The target is the addiction module antidote protein of the HigA family, from Enterobacterales.

Target sequence: MRQAIVSHPGVMVSNILEDLGVGVRQFAKNIGVAPATVSRFLSGKTALTPALAIRLSAALGSNPAFWMRLQTNYDLRQLEDEIDTSGIVLYGDRNETPQATSKH

Starting binder sequence: SNNQSPIDQLFEAMMFLMAHPKGQATIALRLFTLIDKPEPTKEENEEMLEFIEEFMKIFEKDEKKLNVLKLVYEEVEKKLAEQ

Predicted complex (target, then binder):
Amino acid sequence: MRQAIVSHPGVMVSNILEDLGVGVRQFAKNIGVAPATVSRFLSGKTALTPALAIRLSAALGSNPAFWMRLQTNYDLRQLEDEIDTSGIVLYGDRNETPQATSKH
Amino acid sequence: SNNQSPIDQLFEAMMFLMAHPKGQATIALRLFTLIDKPEPTKEENEEMLEFIEEFMKIFEKDEKKLNVLKLVYEEVEKKLAEQ
């Protein structure tokens, strides 16, 4: 199965701002956030927070849940190969082995 | 392979387009905004069909995404016919 490439939400917002012709300082002023904070987000150095999601929704549209889903998807993709779950037992799995041992 | 839900496949396609630098990011965001709207107008449904057709061209060689786009297209057509 091919692996999807997932971009940081900051890349997506940066592309939207470029399409709109809106500068970083202008955008920061509009949403009430410091320009340095916006710059770090757009460059992928900081996460899309719930507070930022609300502000993005107000300035760019959609809804805060959509913006949070972008960050959640990015975070999961970054950690998916790093967290070893092979030793984690699914609750209920242990109950399925008794049939394998009941050969009468 | 993975049998993702149609909504998840559409979300993935839209994320790809928003990350693309060729001026497709606002179009992808607009389409998602319209799909998520509970009662789009007739004009908004017509706009949605136009955007879906553009995405079908972009994903013409991606069978999974193309099939999702066709399903969404049919749902919008049905809703438009009811208006």

All structures and binding effects described here are computed predictions, not measurements.

Which binds more strongly, the starting binder, our first baseline, or a mutant with tyrosine in place of Phe11 and glutamate in place of Met15? Neither; they are predicted to be about equivalent. In the binder's first helix, position 11 gives up target Phe66 and Leu70, while position 15 gives up target Met12 and Asn73. Gains elsewhere, including a hydrogen bond from binder Thr33 to the backbone of target Ser62, may compensate. The baseline stays.

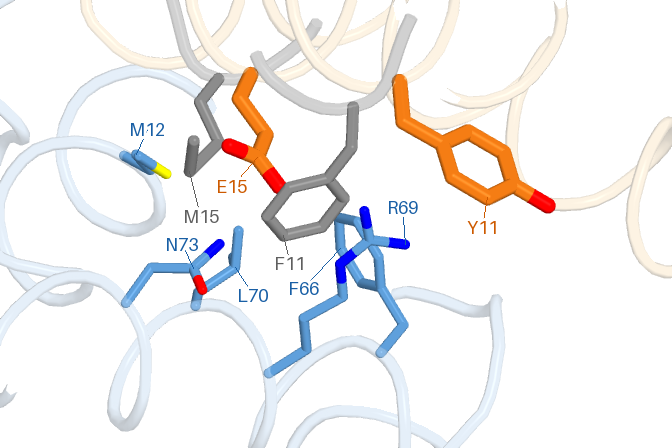
Tyrosine in place of Phe11 and glutamate in place of Met15, with old side chains gray, new ones orange, and target Met12, Phe66, Arg69, Leu70 and Asn73 blue. Throughout, dashed lines are the polar contacts of just the one model drawn; the discussion ignores those that don't recur across predictions.

Does arginine in place of Phe11 make a better or a worse binder? A worse one, by prediction. The original ring rests against target Phe66, Arg69 and Leu70. The mutant cannot be placed reliably, but a positive charge plausibly suits neither the greasy residues nor the neighboring arginine.

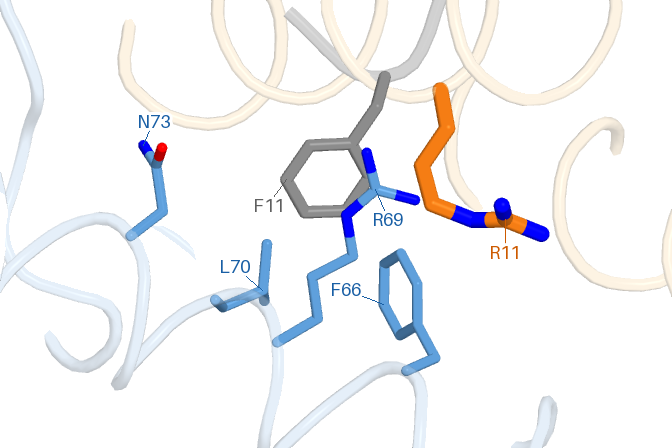
Arginine in place of Phe11, overlaid on the baseline pose beside target Phe66, Arg69 and Leu70.

Would methionine in place of Phe32 hurt binding? No, it is predicted to help greatly. Both side chains reach from the second helix to target Phe66, and binder Thr33 gains a hydrogen bond to the backbone of target Ser62. Flexible methionine may let the helix settle better than a rigid ring does. This mutant becomes the baseline.

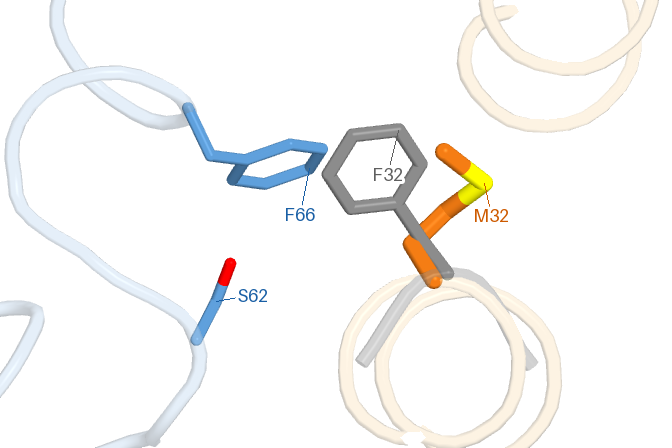
Methionine in place of Phe32, with target Ser62 and Phe66.

How does a mutant with arginine in place of Gln24 and serine in place of Leu29 rank? The baseline is predicted to bind far more strongly. In the second helix, Gln24 only grazes target Asp19, whereas Leu29 nestles among target Ile16, Leu60, Phe66 and Trp67. Small, polar serine would cover that hydrophobic patch poorly, but the mutant's pose is uncertain and either mutation could contribute.

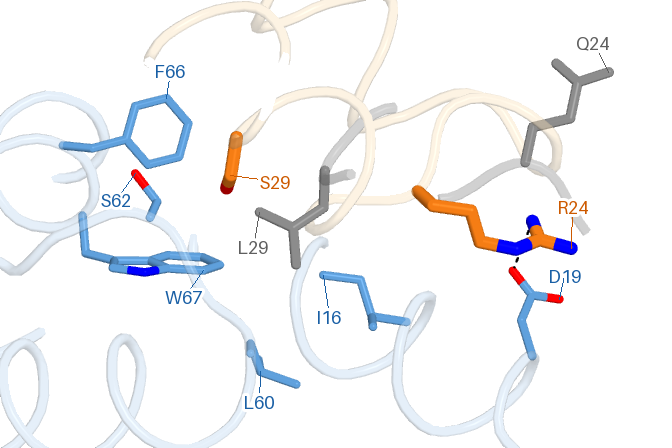
Arginine in place of Gln24 and serine in place of Leu29, with target Ile16, Asp19, Leu60, Phe66 and Trp67.

Is the binder better or worse with alanine in place of Thr26? Better, the prediction says. This second-helix position loses contact with target Ile16 but still touches target Asp19 and Leu20, keeping its backbone hydrogen bond to the aspartate. A smaller side chain may fit this close approach more comfortably. The alanine joins the baseline.

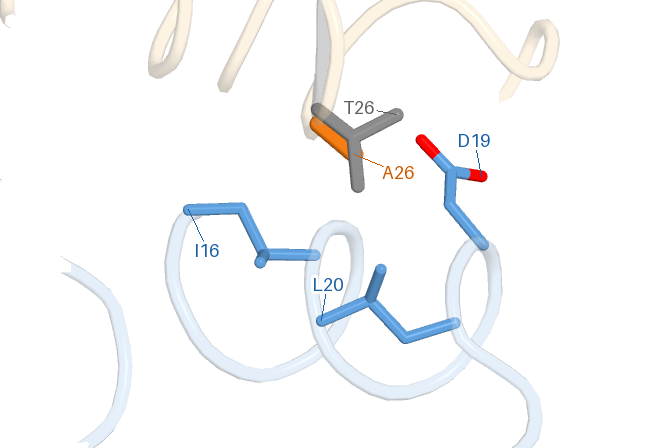
Alanine in place of Thr26, with target Ile16, Asp19 and Leu20.

Would isoleucine in place of Met18 hurt how the binder sticks? Yes, it is predicted to hurt badly. This first-helix position trades target Phe66 and Leu70 for target Ile16. Binder Phe11 also loses target Leu70, and binder Asp8 loses its salt bridge to target Arg69. Branched isoleucine seems to lack methionine's reach.

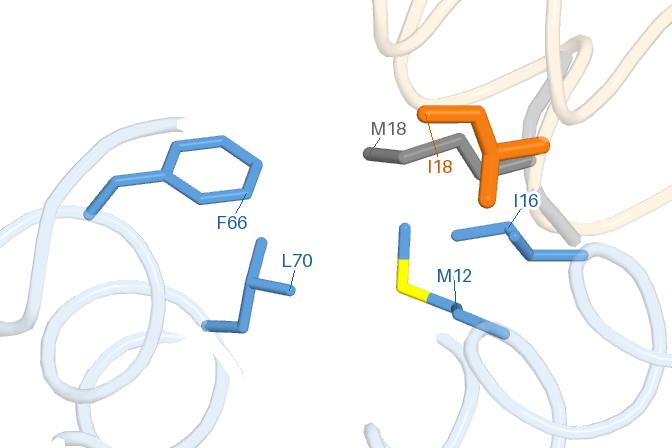
Isoleucine in place of Met18, with target Met12, Ile16, Phe66 and Leu70.

Which holds the target more tightly, the baseline or a mutant with tyrosine in place of Asp8? The baseline, by a wide predicted margin. Asp8, in the first helix, pairs its negative charge with target Arg69. Neutral tyrosine cannot form that salt bridge, which may explain the drop, though no dependable pose emerges.

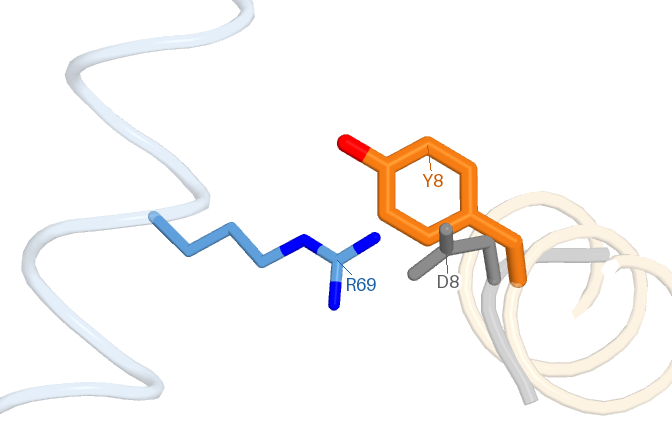
Tyrosine in place of Asp8, overlaid on the baseline pose beside target Arg69.

Can you judge whether methionine in place of Leu29 makes a better or a worse binder? A far worse one, as modelled. Methionine still meets target Ile16, Phe66 and Trp67, but exchanges the target's Leu60 for its polar Ser62. Hydrophobicity alone seems insufficient here, and a compact, branched shape may matter.

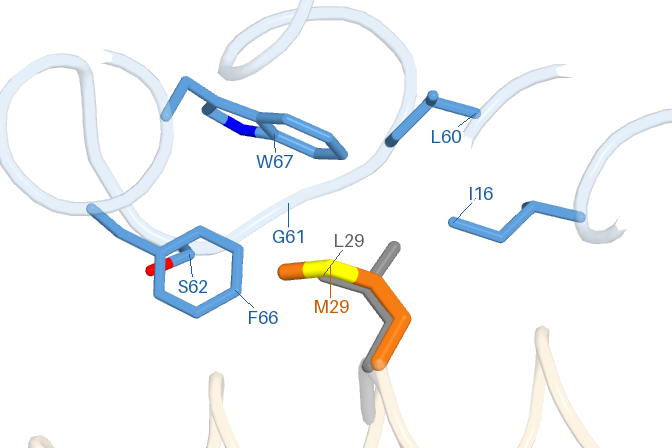
Methionine in place of Leu29, with target Ile16, Leu60, Ser62, Phe66 and Trp67.

Would arginine in place of Glu12 weaken binding? Yes, a large loss is predicted. Glu12, in the first helix, only brushes target Asn73, and the mutant has no trustworthy pose, so the contacts do not explain the result. The charge reversal is one possible cause.

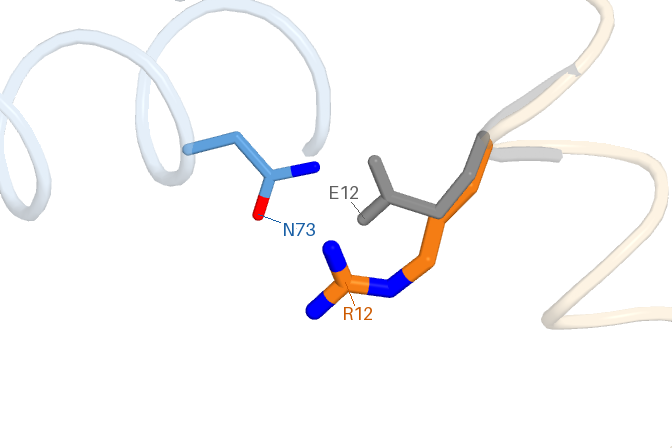
Arginine in place of Glu12, overlaid on the baseline pose beside target Asn73.

Rank glutamine in place of Thr33 against the baseline: which binds more strongly? The baseline is computed to be far stronger. Both residues touch target Ser62 from the second helix, but the hydrogen bond moves from that serine's backbone to the backbone of target Leu60. Glutamine may be too long to sit comfortably against this loop.

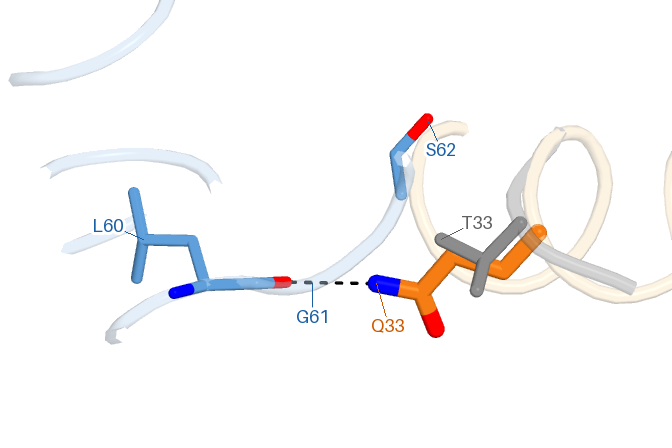
Glutamine in place of Thr33, with target Leu60, Gly61 and Ser62.

Do phenylalanine in place of Met14 and threonine in place of Ala26 improve or worsen the binder? They are predicted to worsen it greatly. Position 14, in the first helix, has no lasting target contact either way, while position 26 regains target Ile16. Binder Asp36 adds a hydrogen bond to target Asn63, but binder Leu29 loses target Phe66. Undoing the favorable alanine probably costs something; phenylalanine's share is unknown.

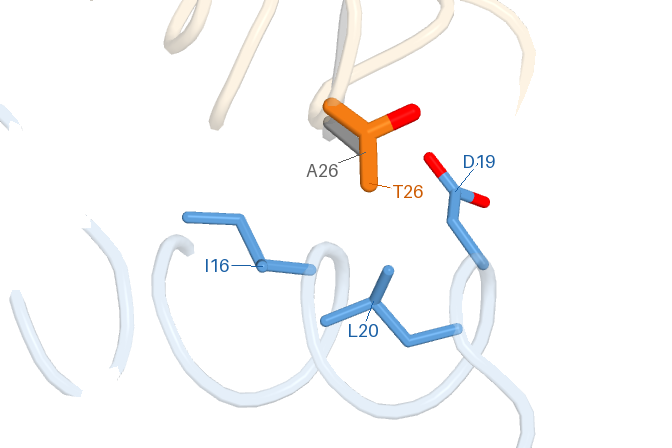
Threonine in place of Ala26, with target Ile16, Asp19 and Leu20.

Would leucine in place of Ala19 and tryptophan in place of Leu29 hurt? Yes, predicted binding falls steeply. Ala19, in the first helix, makes a backbone hydrogen bond to target Asn15, and Leu29 occupies the hydrophobic patch around target Trp67. Either larger residue could crowd the interface, but the paired mutations and an uncertain pose leave the cause open.

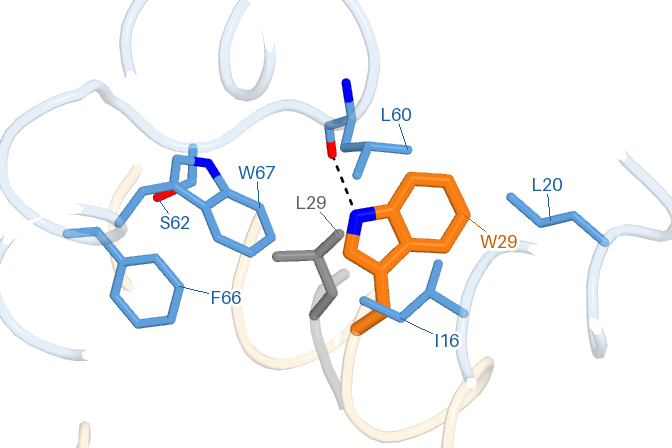
Tryptophan in place of Leu29, with target Ile16, Leu20, Leu60, Phe66 and Trp67.

How do tyrosine in place of Phe11 and glutamate in place of Met15 rank against the present baseline? The baseline is predicted to bind far more strongly. Tyr11 merely skims target Arg69, and Glu15 puts a charge against target Phe66 and Leu70. Binder Asp8 loses its salt bridge, and binder Leu29 loses target Phe66. The pair was tolerated earlier, perhaps because it then brought compensating contacts, such as binder Thr33's hydrogen bond, that this baseline already has.

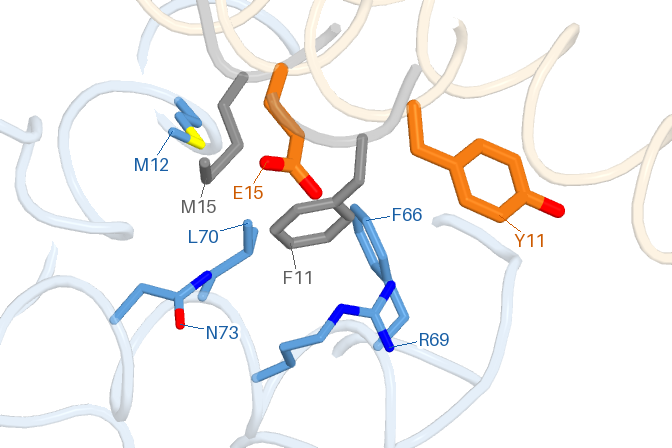
Tyrosine in place of Phe11 and glutamate in place of Met15, with target Met12, Phe66, Arg69 and Leu70.

Does arginine in place of Gly23 give a better or a worse binder? A much worse one is expected. Either residue makes only glancing contact with target Asp19, so the contacts offer no explanation. This binder loop may need a backbone shape that glycine adopts more easily.

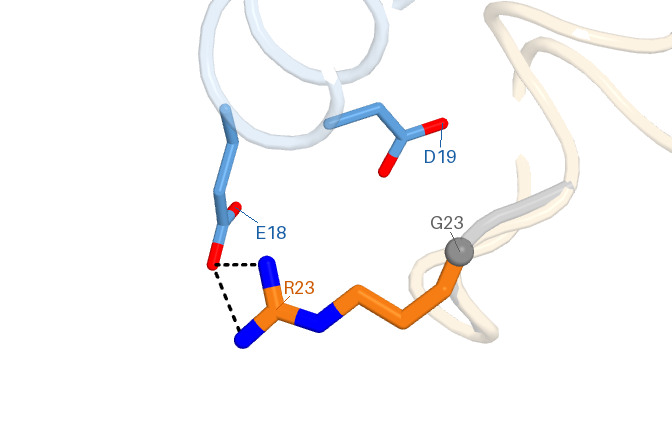
Arginine in place of Gly23, with target Glu18 and Asp19.

Would lysine in place of Ile27 and isoleucine in place of Leu29 hurt binding? No, they are predicted to help. Position 27, in the second helix, has no persistent target contact before or after. Ile29 keeps target Ile16, Phe66 and Trp67 while releasing target Leu60. Binder Phe11 reaches target Asn73, binder Asp36 hydrogen-bonds to target Asn63, and binder Thr33 shifts its packing from the target's Ser62 to its Gly61. The helices may seat better, though neither mutation can take sole credit. Both enter the baseline.

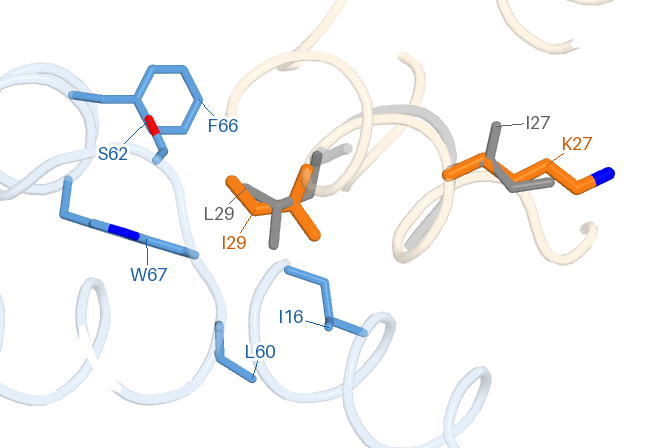
Lysine in place of Ile27 and isoleucine in place of Leu29, with target Ile16, Leu60, Phe66 and Trp67.

Which binds more strongly, the baseline or a mutant with proline in place of Phe11? The prediction favors the baseline. Proline keeps target Phe66 and Arg69 but loses target Leu70 and Asn73. Binder Met15 swaps target Met12 and Asn73 for target Phe66, and binder Asp8's salt bridge breaks. Proline covers less surface and may distort the helix.

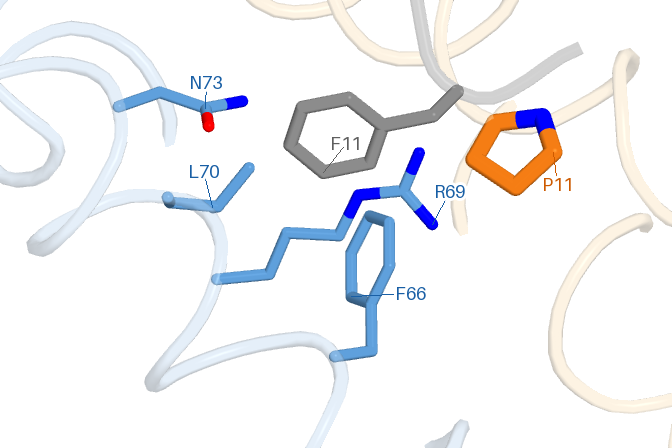
Proline in place of Phe11, with target Phe66, Arg69, Leu70 and Asn73.

Is the binder better or worse with lysine in place of Met18? Far worse, by prediction. Methionine lies against target Met12, Phe66 and Leu70. The mutant's placement is unclear, but burying a charge among those nonpolar residues would probably be costly.

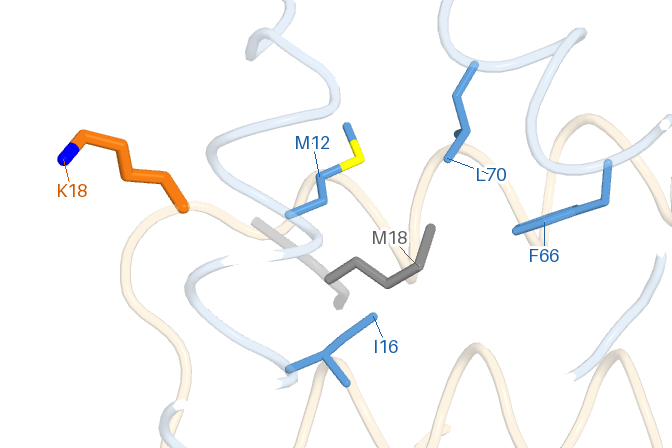
Lysine in place of Met18, overlaid on the baseline pose beside target Met12, Ile16, Phe66 and Leu70.

Would methionine in place of Ile7 loosen the binder's hold? No real effect is predicted. Ile7, in the first helix, scarcely reaches target Arg69, and methionine finds no steady partner, suggesting a peripheral position. Binder Asp36 gains a hydrogen bond to target Ser62 without evident benefit, and the baseline stays.

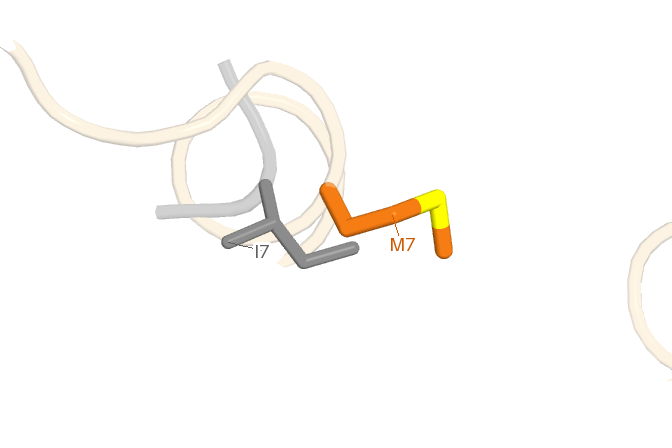
Methionine in place of Ile7, with no target residue near enough to draw.

Where does phenylalanine in place of Ile29 rank? Below the baseline in predicted binding. The ring adds contacts with target Leu60, Gly61 and Ser62, but binder Thr33 loses target Gly61 and its hydrogen bond to target Ser62, and binder Phe11 loses target Asn73. The extra bulk seems to win contacts at the expense of other positions.

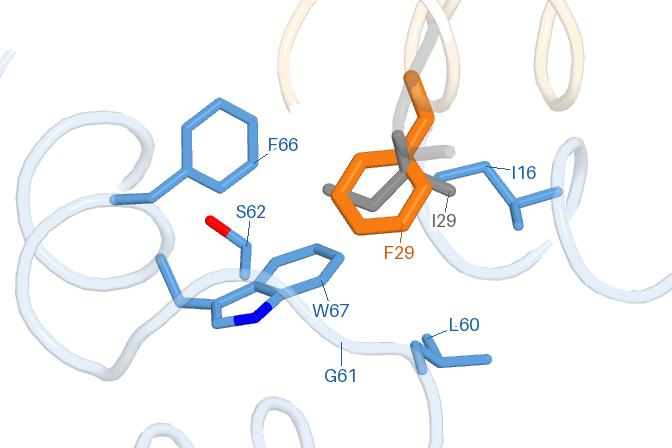
Phenylalanine in place of Ile29, with target Ile16, Leu60, Gly61, Ser62, Phe66 and Trp67.

The best design overall carries alanine in place of Thr26, lysine in place of Ile27, isoleucine in place of Leu29 and methionine in place of Phe32. It is predicted to bind far better than the starting binder, with a confidently modelled interface.

Final binder sequence: SNNQSPIDQLFEAMMFLMAHPKGQAAKAIRLMTLIDKPEPTKEENEEMLEFIEEFMKIFEKDEKKLNVLKLVYEEVEKKLAEQ

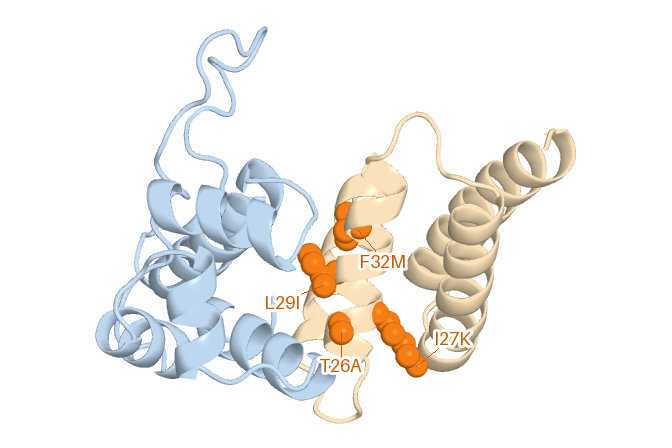
The whole final complex, with the target pale blue, the binder pale orange and side chains that differ from the start as orange spheres.

For this target, the predictions favor two helices that cover its hydrophobic Met12, Ile16, Phe66, Trp67 and Leu70 with well-fitted nonpolar side chains. On the binder, that means phenylalanine at 11, methionine at 18 and 32, and a compact, branched residue at 29, where isoleucine does best, though it appears only alongside Lys27. Binder Met15 adds to this surface, and small alanine suits position 26.

Around that core, the favored design has a salt bridge from binder Asp8 to target Arg69, hydrogen bonds from binder Thr33 and Asp36 to the target's loop at Ser62 and Asn63, and backbone hydrogen bonds to target Asn15 and Asp19. The predictions also favor keeping binder Glu12 and Gly23 over arginine, despite their scant contacts. They disfavor positive charge at binder positions 11 and 18, tyrosine at 8, proline at 11, isoleucine at 18, glutamine at 33, and long or bulky side chains at 29, even when these touch more of the target.